Student: The target is a phosphopantetheine-binding protein from Actinomycetes: MSVDVFAFLVDALKSMNYDTSSVTRETALGANGLELESLAVAEVSIQVEDAYGVRFDEDEAERLAMMTVGDLADEITARMGQK

The starting binder is a nanobody: EVQLVESGGGVVQPGGSLRLSCAASGFTLGSGNMYWYRQAAGIERELIASIYESGMEYYVDSVKGRFTISRDNSENTMYLQMNSLRAEDTGLYYCARVAVAPDPDYPYSPNASIYWGQGTLVTVSS

This is the structural model for those sequences.
């Protein structure tokens, strides 16, 4: 089953008023890219859980902040494959 | 075509070690994100370790400190070094790749797919 998780993430970021016009799979979520703050990381995590049933623990926040948008899309897909 | 072939599984005593290999063909292993999963009988497949294109590694708590993921890009092969094995580590071990595959029906939106190997069996018993 193919799932367009990247597009979902771009829409979520846009809904949170981030500028997504130049976002690619290589765009970093953290300091070298979109510079998501802790609250924004938490909000993205909530939207992902609601849409895909994939849960990220609070102790994963630093790892998530080191990811690119593409890395997160792939991680969500990988976690959906745990069935 | 994309292929992943696991090897290195076998029977070991508790406390023992095994090194699993995942030979990739049809793509460059180091150009994307790669994963190890395991599945014990009657249980859902569990993601246990990841290695990203950047070289960043992730491990679930149950294997952290005991398992090490790595890759050798010159051999197009990923590895899982498993130390201090326990009975609960028994299962089929799969490598996987998540990759964006263009969908001819949706040329403007890439879709990600999971490509699996066939698995290699690890049995930890005394």

Where do they meet?

Tutor: Mainly along the target's helical surface from Arg63 to Gly81, with its tail and the loops at Asp4 and Arg25 alongside. The nanobody uses all three CDR loops and part of its framework. Numbering is sequential along each chain. Every structure and effect described here is a computed prediction, not a measurement.

Student: How does a candidate with Tyr52Asn and Met56Phe fare?

Tutor: It ranks lower than the start. In CDR2, Tyr52 hydrogen-bonds to the target's Arg63 and Glu75 and rests against Met67 and Asp71, while binder Met56 touches target Met66. The candidate has no reliable pose, so its contacts are unknown, and neither change can be blamed alone.

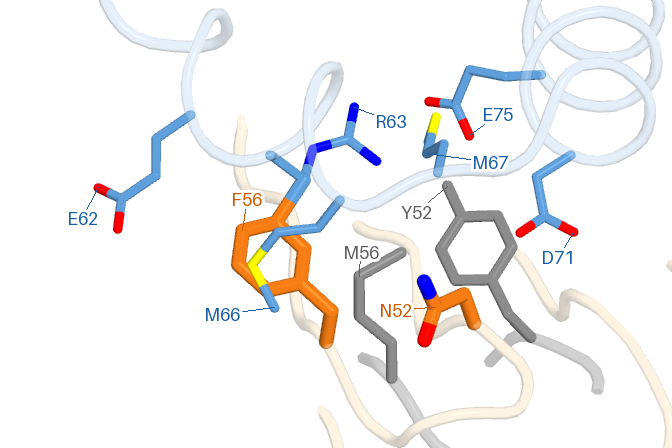
Tyr52Asn and Met56Phe near target Arg63, Met66, Met67 and Glu75, with old side chains gray, new ones orange and target residues blue. The close-ups each come from a single predicted structure, whose polar contacts are dashed; the text counts only contacts that most of the models share.

Student: What about Tyr52Phe with Ala112Val?

Tutor: This is a poorer predicted binder than the start. Phenylalanine lacks the hydroxyl for bonding to target Arg63 and Glu75, and valine enlarges a CDR3 residue that only grazes the target's N-terminus and Thr77. Either could matter, but the complex is too uncertain to say.

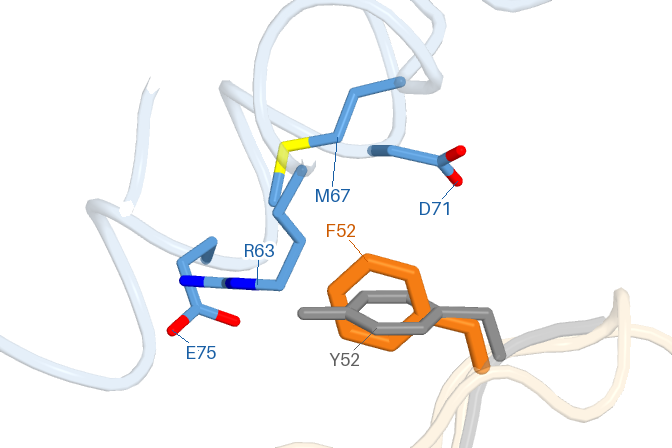
Tyr52Phe beside target Arg63, Met67, Asp71 and Glu75.

Student: And Ala99Glu in CDR3?

Tutor: It is predicted to be deleterious, so the start remains the current lead. Ala99 has no consistent target contact, and the variant cannot be placed with confidence, so contacts do not explain the drop.

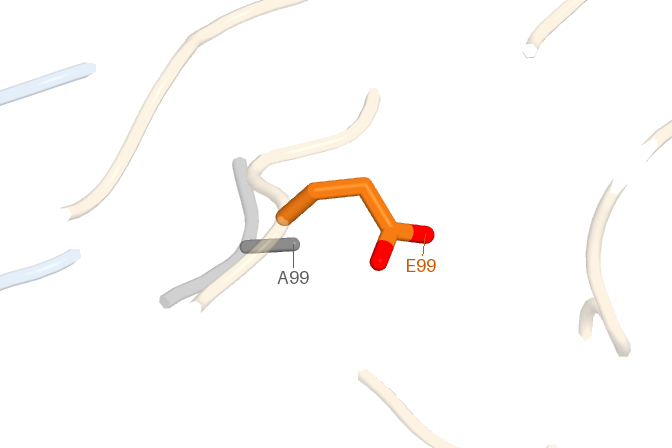
Ala99Glu, with no target residue close enough to draw.

Student: What does Tyr52Leu do?

Tutor: It ranks higher and becomes the current lead. Leucine gives up tyrosine's hydrogen bonds but still lies against target Met67 and Asp71. Target Arg63 now bonds to binder Ser50 and touches binder Met56. A compact hydrophobic side chain may preserve the useful packing while letting that arginine settle against other partners.

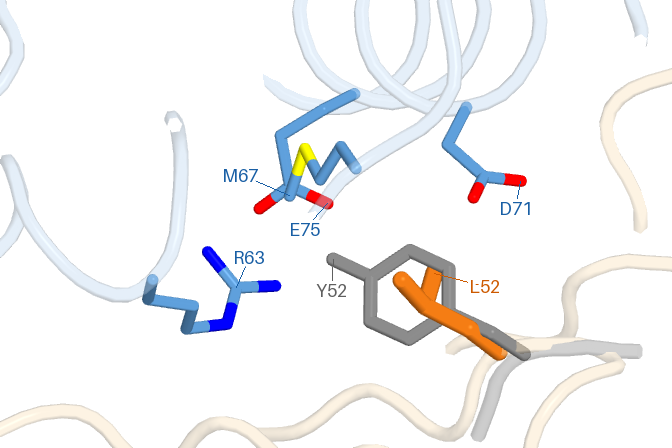
Tyr52Leu among target Arg63, Met67, Asp71 and Glu75.

Student: How about Val98Tyr in CDR3?

Tutor: It is predicted to be neutral, and valine stays. Both residues cover target Asp74, Thr77 and Ala78. Nearby gains and losses may cancel: for example, binder Leu47 reaches target Ala78, while binder Asn33 loses its hydrogen bond to target Asp74.

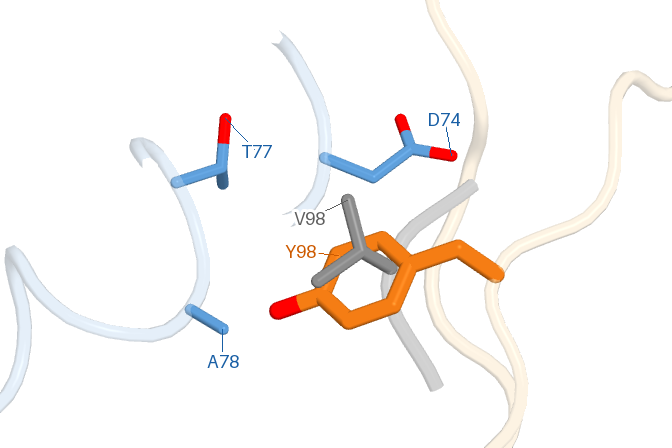
Val98Tyr against target Asp74, Thr77 and Ala78.

Student: What happens with Leu52Gly?

Tutor: The candidate ranks far lower and has no dependable pose. Glycine removes the side chain that meets target Met67 and Asp71, and makes the backbone more flexible. Leucine's advantage over tyrosine therefore seems to involve more than being smaller.

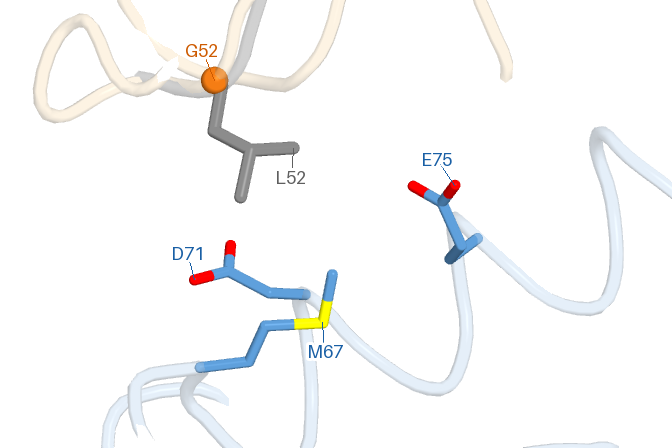
Leu52Gly laid onto the earlier design's pose, near target Met67, Asp71 and Glu75.

Student: And Tyr35Lys in CDR1?

Tutor: It is predicted to bind far worse. Tyr35 lies against target Ala78, whose small methyl group lets a broad ring approach the helix. Lysine's contacts cannot be assigned, but a flexible, charged chain is probably a poor cover for this nonpolar spot, even with acidic residues nearby.

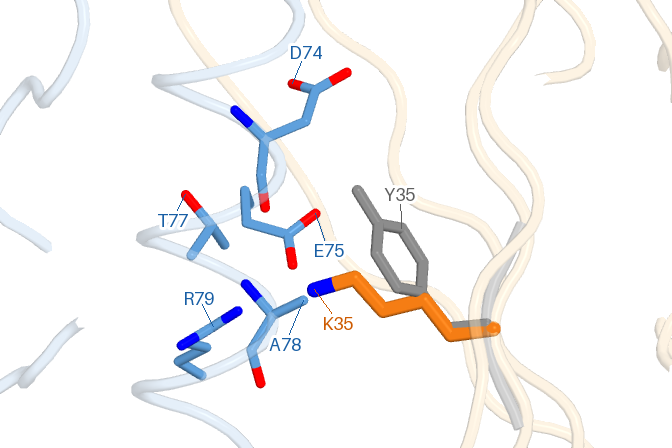
Tyr35Lys laid onto the earlier design's pose, near target Asp74, Glu75, Ala78 and Arg79.

Student: What about Tyr35Val?

Tutor: That also ranks far lower, with no trustworthy pose. Valine is nonpolar but short, and may not reach target Ala78. Together, these substitutions suggest that the position needs tyrosine's size and shape.

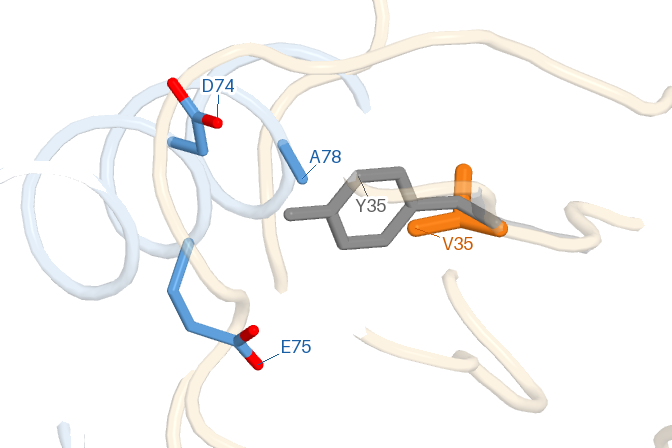
Tyr35Val laid onto the earlier design's pose, near target Asp74, Glu75 and Ala78.

Student: How does Asn33Glu, also in CDR1, fare?

Tutor: It is predicted to be strongly deleterious. The neutral amide of Asn33 donates hydrogen bonds to target Asp71 and Asp74. Glutamate's carboxylate cannot do that, and it brings negative charge to an acidic patch. Repulsion is plausible, though there is no reliable structure to show it.

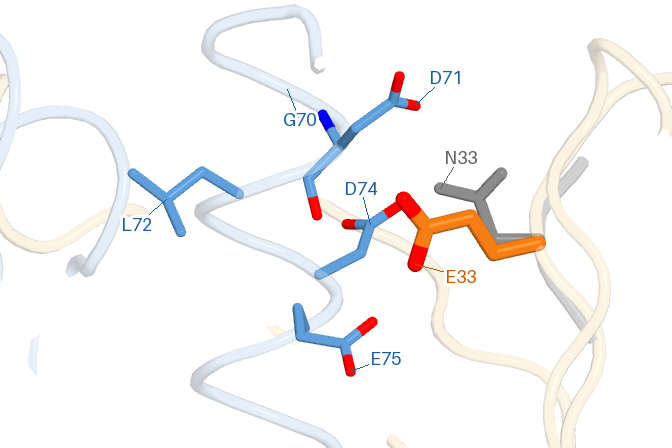
Asn33Glu laid onto the earlier design's pose, near target Asp71, Asp74 and Glu75.

Student: What of Ser50Gly together with Ser109Gly?

Tutor: The pair ranks lower. In CDR2, Gly50 loses the hydrogen bond to target Arg63, while position 109 in CDR3 only brushes target Asp4 either way. The lost bond is a reasonable suspect, but the changes are not separated, and either glycine could loosen the backbone.

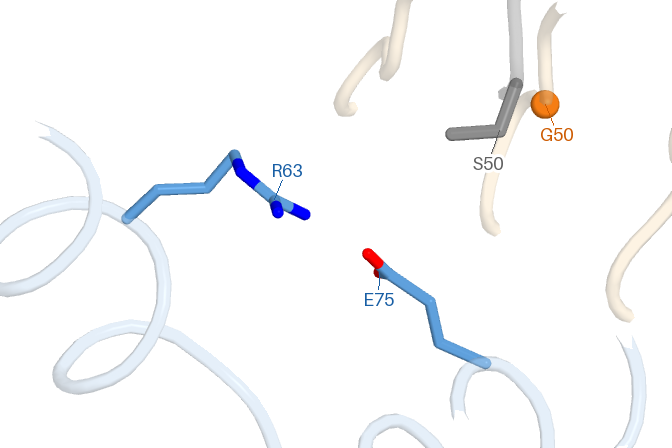
Ser50Gly near target Arg63 and Glu75.

Student: And Met56Leu?

Tutor: It gives a better predicted binder and joins Leu52 in the current lead. Both side chains sit against target Arg63 and Met66, so the contacts alone do not explain the gain. Perhaps the branched, less flexible leucine fills the same space with less loss of freedom.

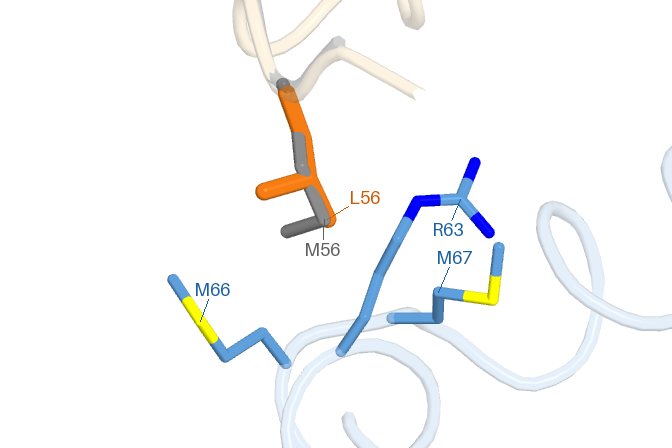
Met56Leu beside target Arg63, Met66 and Met67.

Student: What does Ala99Glu do on this background?

Tutor: Here it ranks about the same and is not kept. Where alanine has no lasting contact, glutamate just skims target Arg25 and Asp74. The same change is unfavorable in the starting design, so its predicted effect appears to depend on the rest of the binder.

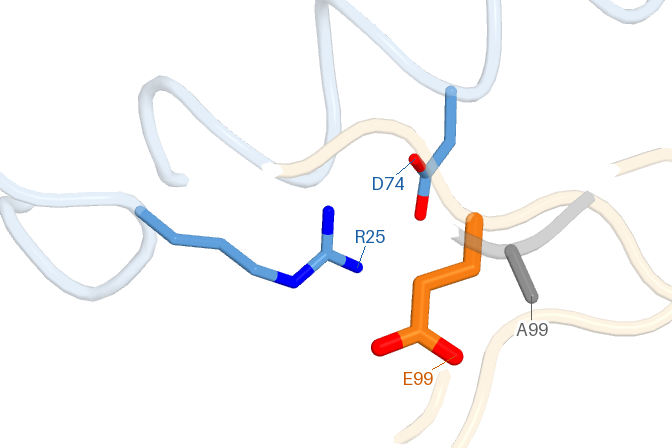
Ala99Glu near target Arg25 and Asp74.

Student: How about Ala101Arg with Pro110Glu, both in CDR3?

Tutor: This candidate is predicted to bind better, and both changes carry forward. Pro110 hardly meets target Asp4, whereas Glu110 makes a backbone hydrogen bond to it, leans on Phe6 and forms a salt bridge with Arg25. Binder Tyr108 also reaches target Phe6. Position 101 has no stable contact before or after. The visible gains center on position 110, but the credit belongs to the pair.

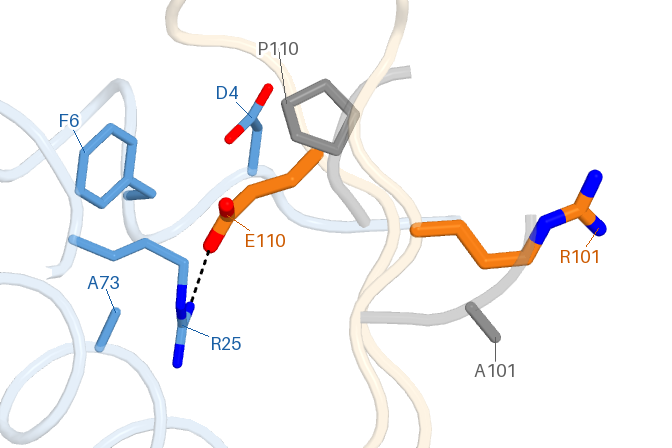
Pro110Glu and Ala101Arg with target Asp4, Phe6, Arg25 and Ala73.

Student: What about Glu53Arg in CDR2?

Tutor: It is predicted to be neutral, so Glu53 stays. Glutamate has no regular partner on the target, while arginine forms a salt bridge with target Glu26. An ion pair at the rim may barely repay the cost of displacing water and ordering a long side chain.

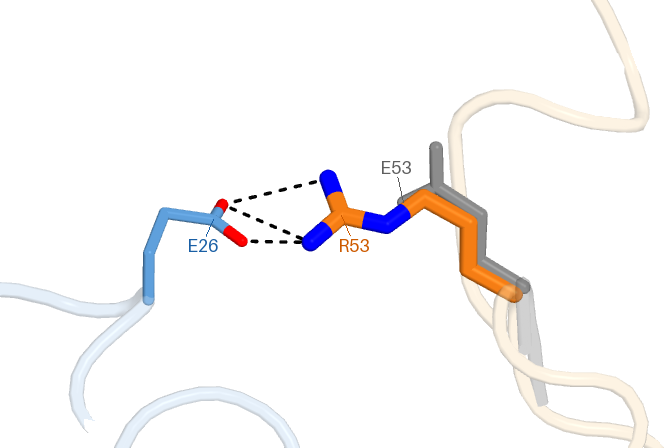
Glu53Arg beside target Glu26.

Student: And Glu110Asn?

Tutor: It ranks about level with the current lead, which keeps Glu110. Asparagine loses the salt bridge to target Arg25 but retains the backbone bond to Asp4 and the contact with Phe6. Binder Asn111 gains contacts with target Asp4, while binder Tyr108 loses those with target Phe6 and Ala7. The charge at 110 thus seems dispensable, and what the two residues share may matter more, including the backbone NH that proline lacks.

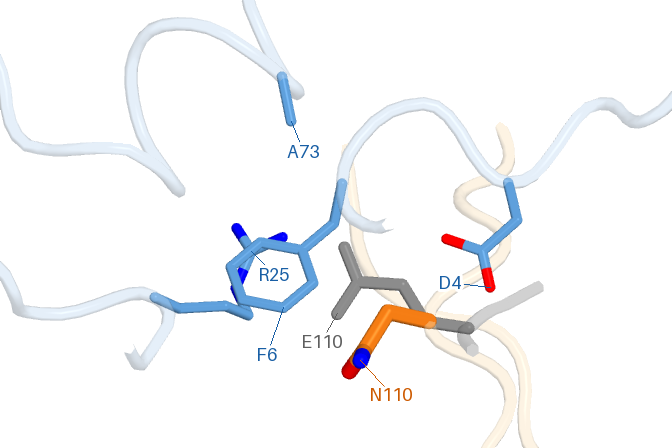
Glu110Asn with target Asp4, Phe6, Arg25 and Ala73.

Student: What does Gly32Tyr do in CDR1?

Tutor: It ranks higher and becomes the current lead. Neither residue makes steady contact with the target, so the effect is probably indirect, perhaps through a stiffer loop. Binder Lys64 gains a salt bridge to target Asp59, and binder Val100 gains a backbone bond to target Arg25 and packing against Ala73. Some contacts of binder Leu47 and Tyr108 disappear, so the cause remains uncertain.

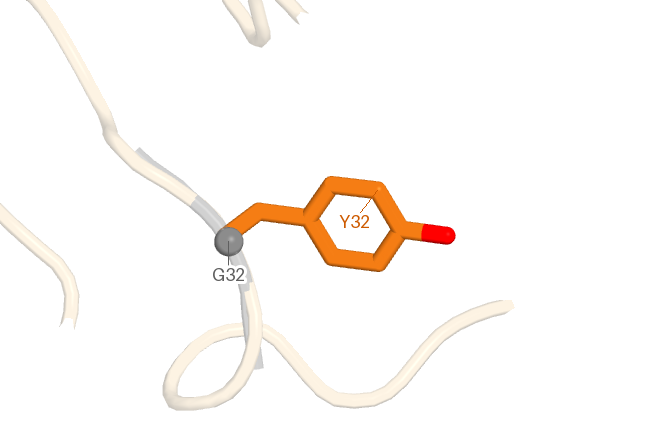
Gly32Tyr, with no target residue close enough to draw.

Student: How does Val100Asn in CDR3 fare?

Tutor: It is predicted to bind worse, so valine stays. Val100 touches target Ala73 and makes backbone bonds to Arg25 and Asp74. Asparagine loses the Arg25 bond but adds bonds to target Thr77 and the backbone of Val3, Val5 and Phe6. Meanwhile, binder Pro102 loses its packing against target Phe6, and binder Glu110 against target Asp4. The new hydrogen bonds may not repay that loss and the cost of taking an amide out of water.

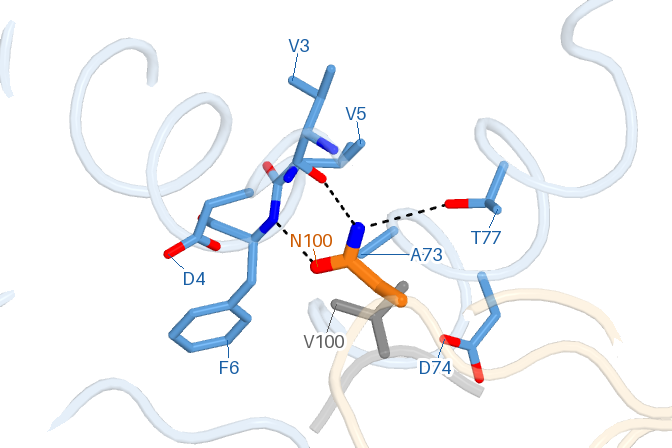
Val100Asn among target Val3, Val5, Phe6, Ala73, Asp74 and Thr77.

Student: Which design ranks highest overall?

Tutor: The one carrying Gly32Tyr, Tyr52Leu, Met56Leu, Ala101Arg and Pro110Glu. It ranks far higher than the start, and its interface is predicted with confidence.

Its sequence is: EVQLVESGGGVVQPGGSLRLSCAASGFTLGSYNMYWYRQAAGIERELIASILESGLEYYVDSVKGRFTISRDNSENTMYLQMNSLRAEDTGLYYCARVAVRPDPDYPYSENASIYWGQGTLVTVSS

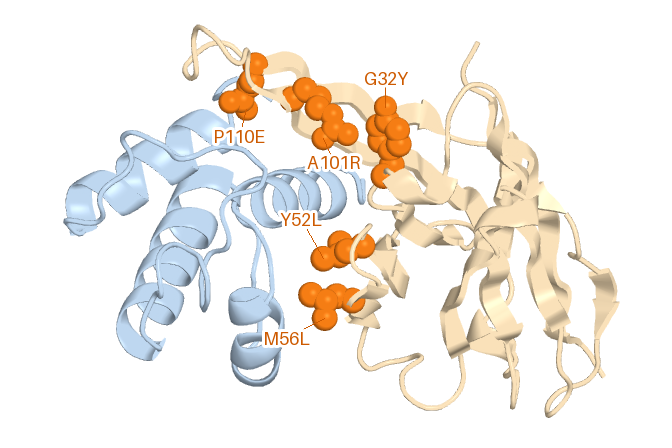
The whole final complex, with the target pale blue, the binder pale orange and side chains that differ from the start as orange spheres.

Student: What does this target want from a binder?

Tutor: At the center, the predictions favor a neutral hydrogen-bond donor, Asn33, facing target Asp71 and Asp74, a broad ring, Tyr35, over target Ala78, and a medium-sized hydrophobic residue, Leu52, against target Met67. They also favor Leu56 beside target Met66, and probably Ser50 as a partner for target Arg63.

In CDR3, they favor valine over asparagine at 100 and accept valine or tyrosine at 98. With Arg101 present, either glutamate or asparagine at 110 suits the target's Asp4 and Phe6. Tyrosine at binder position 32 appears to help without a steady contact of its own.

They disfavor an acid at 33, lysine or valine at 35, and removal of the side chain at 52. Extra salt bridges or hydrogen bonds do not by themselves improve predicted binding, so avoid trading close packing for them.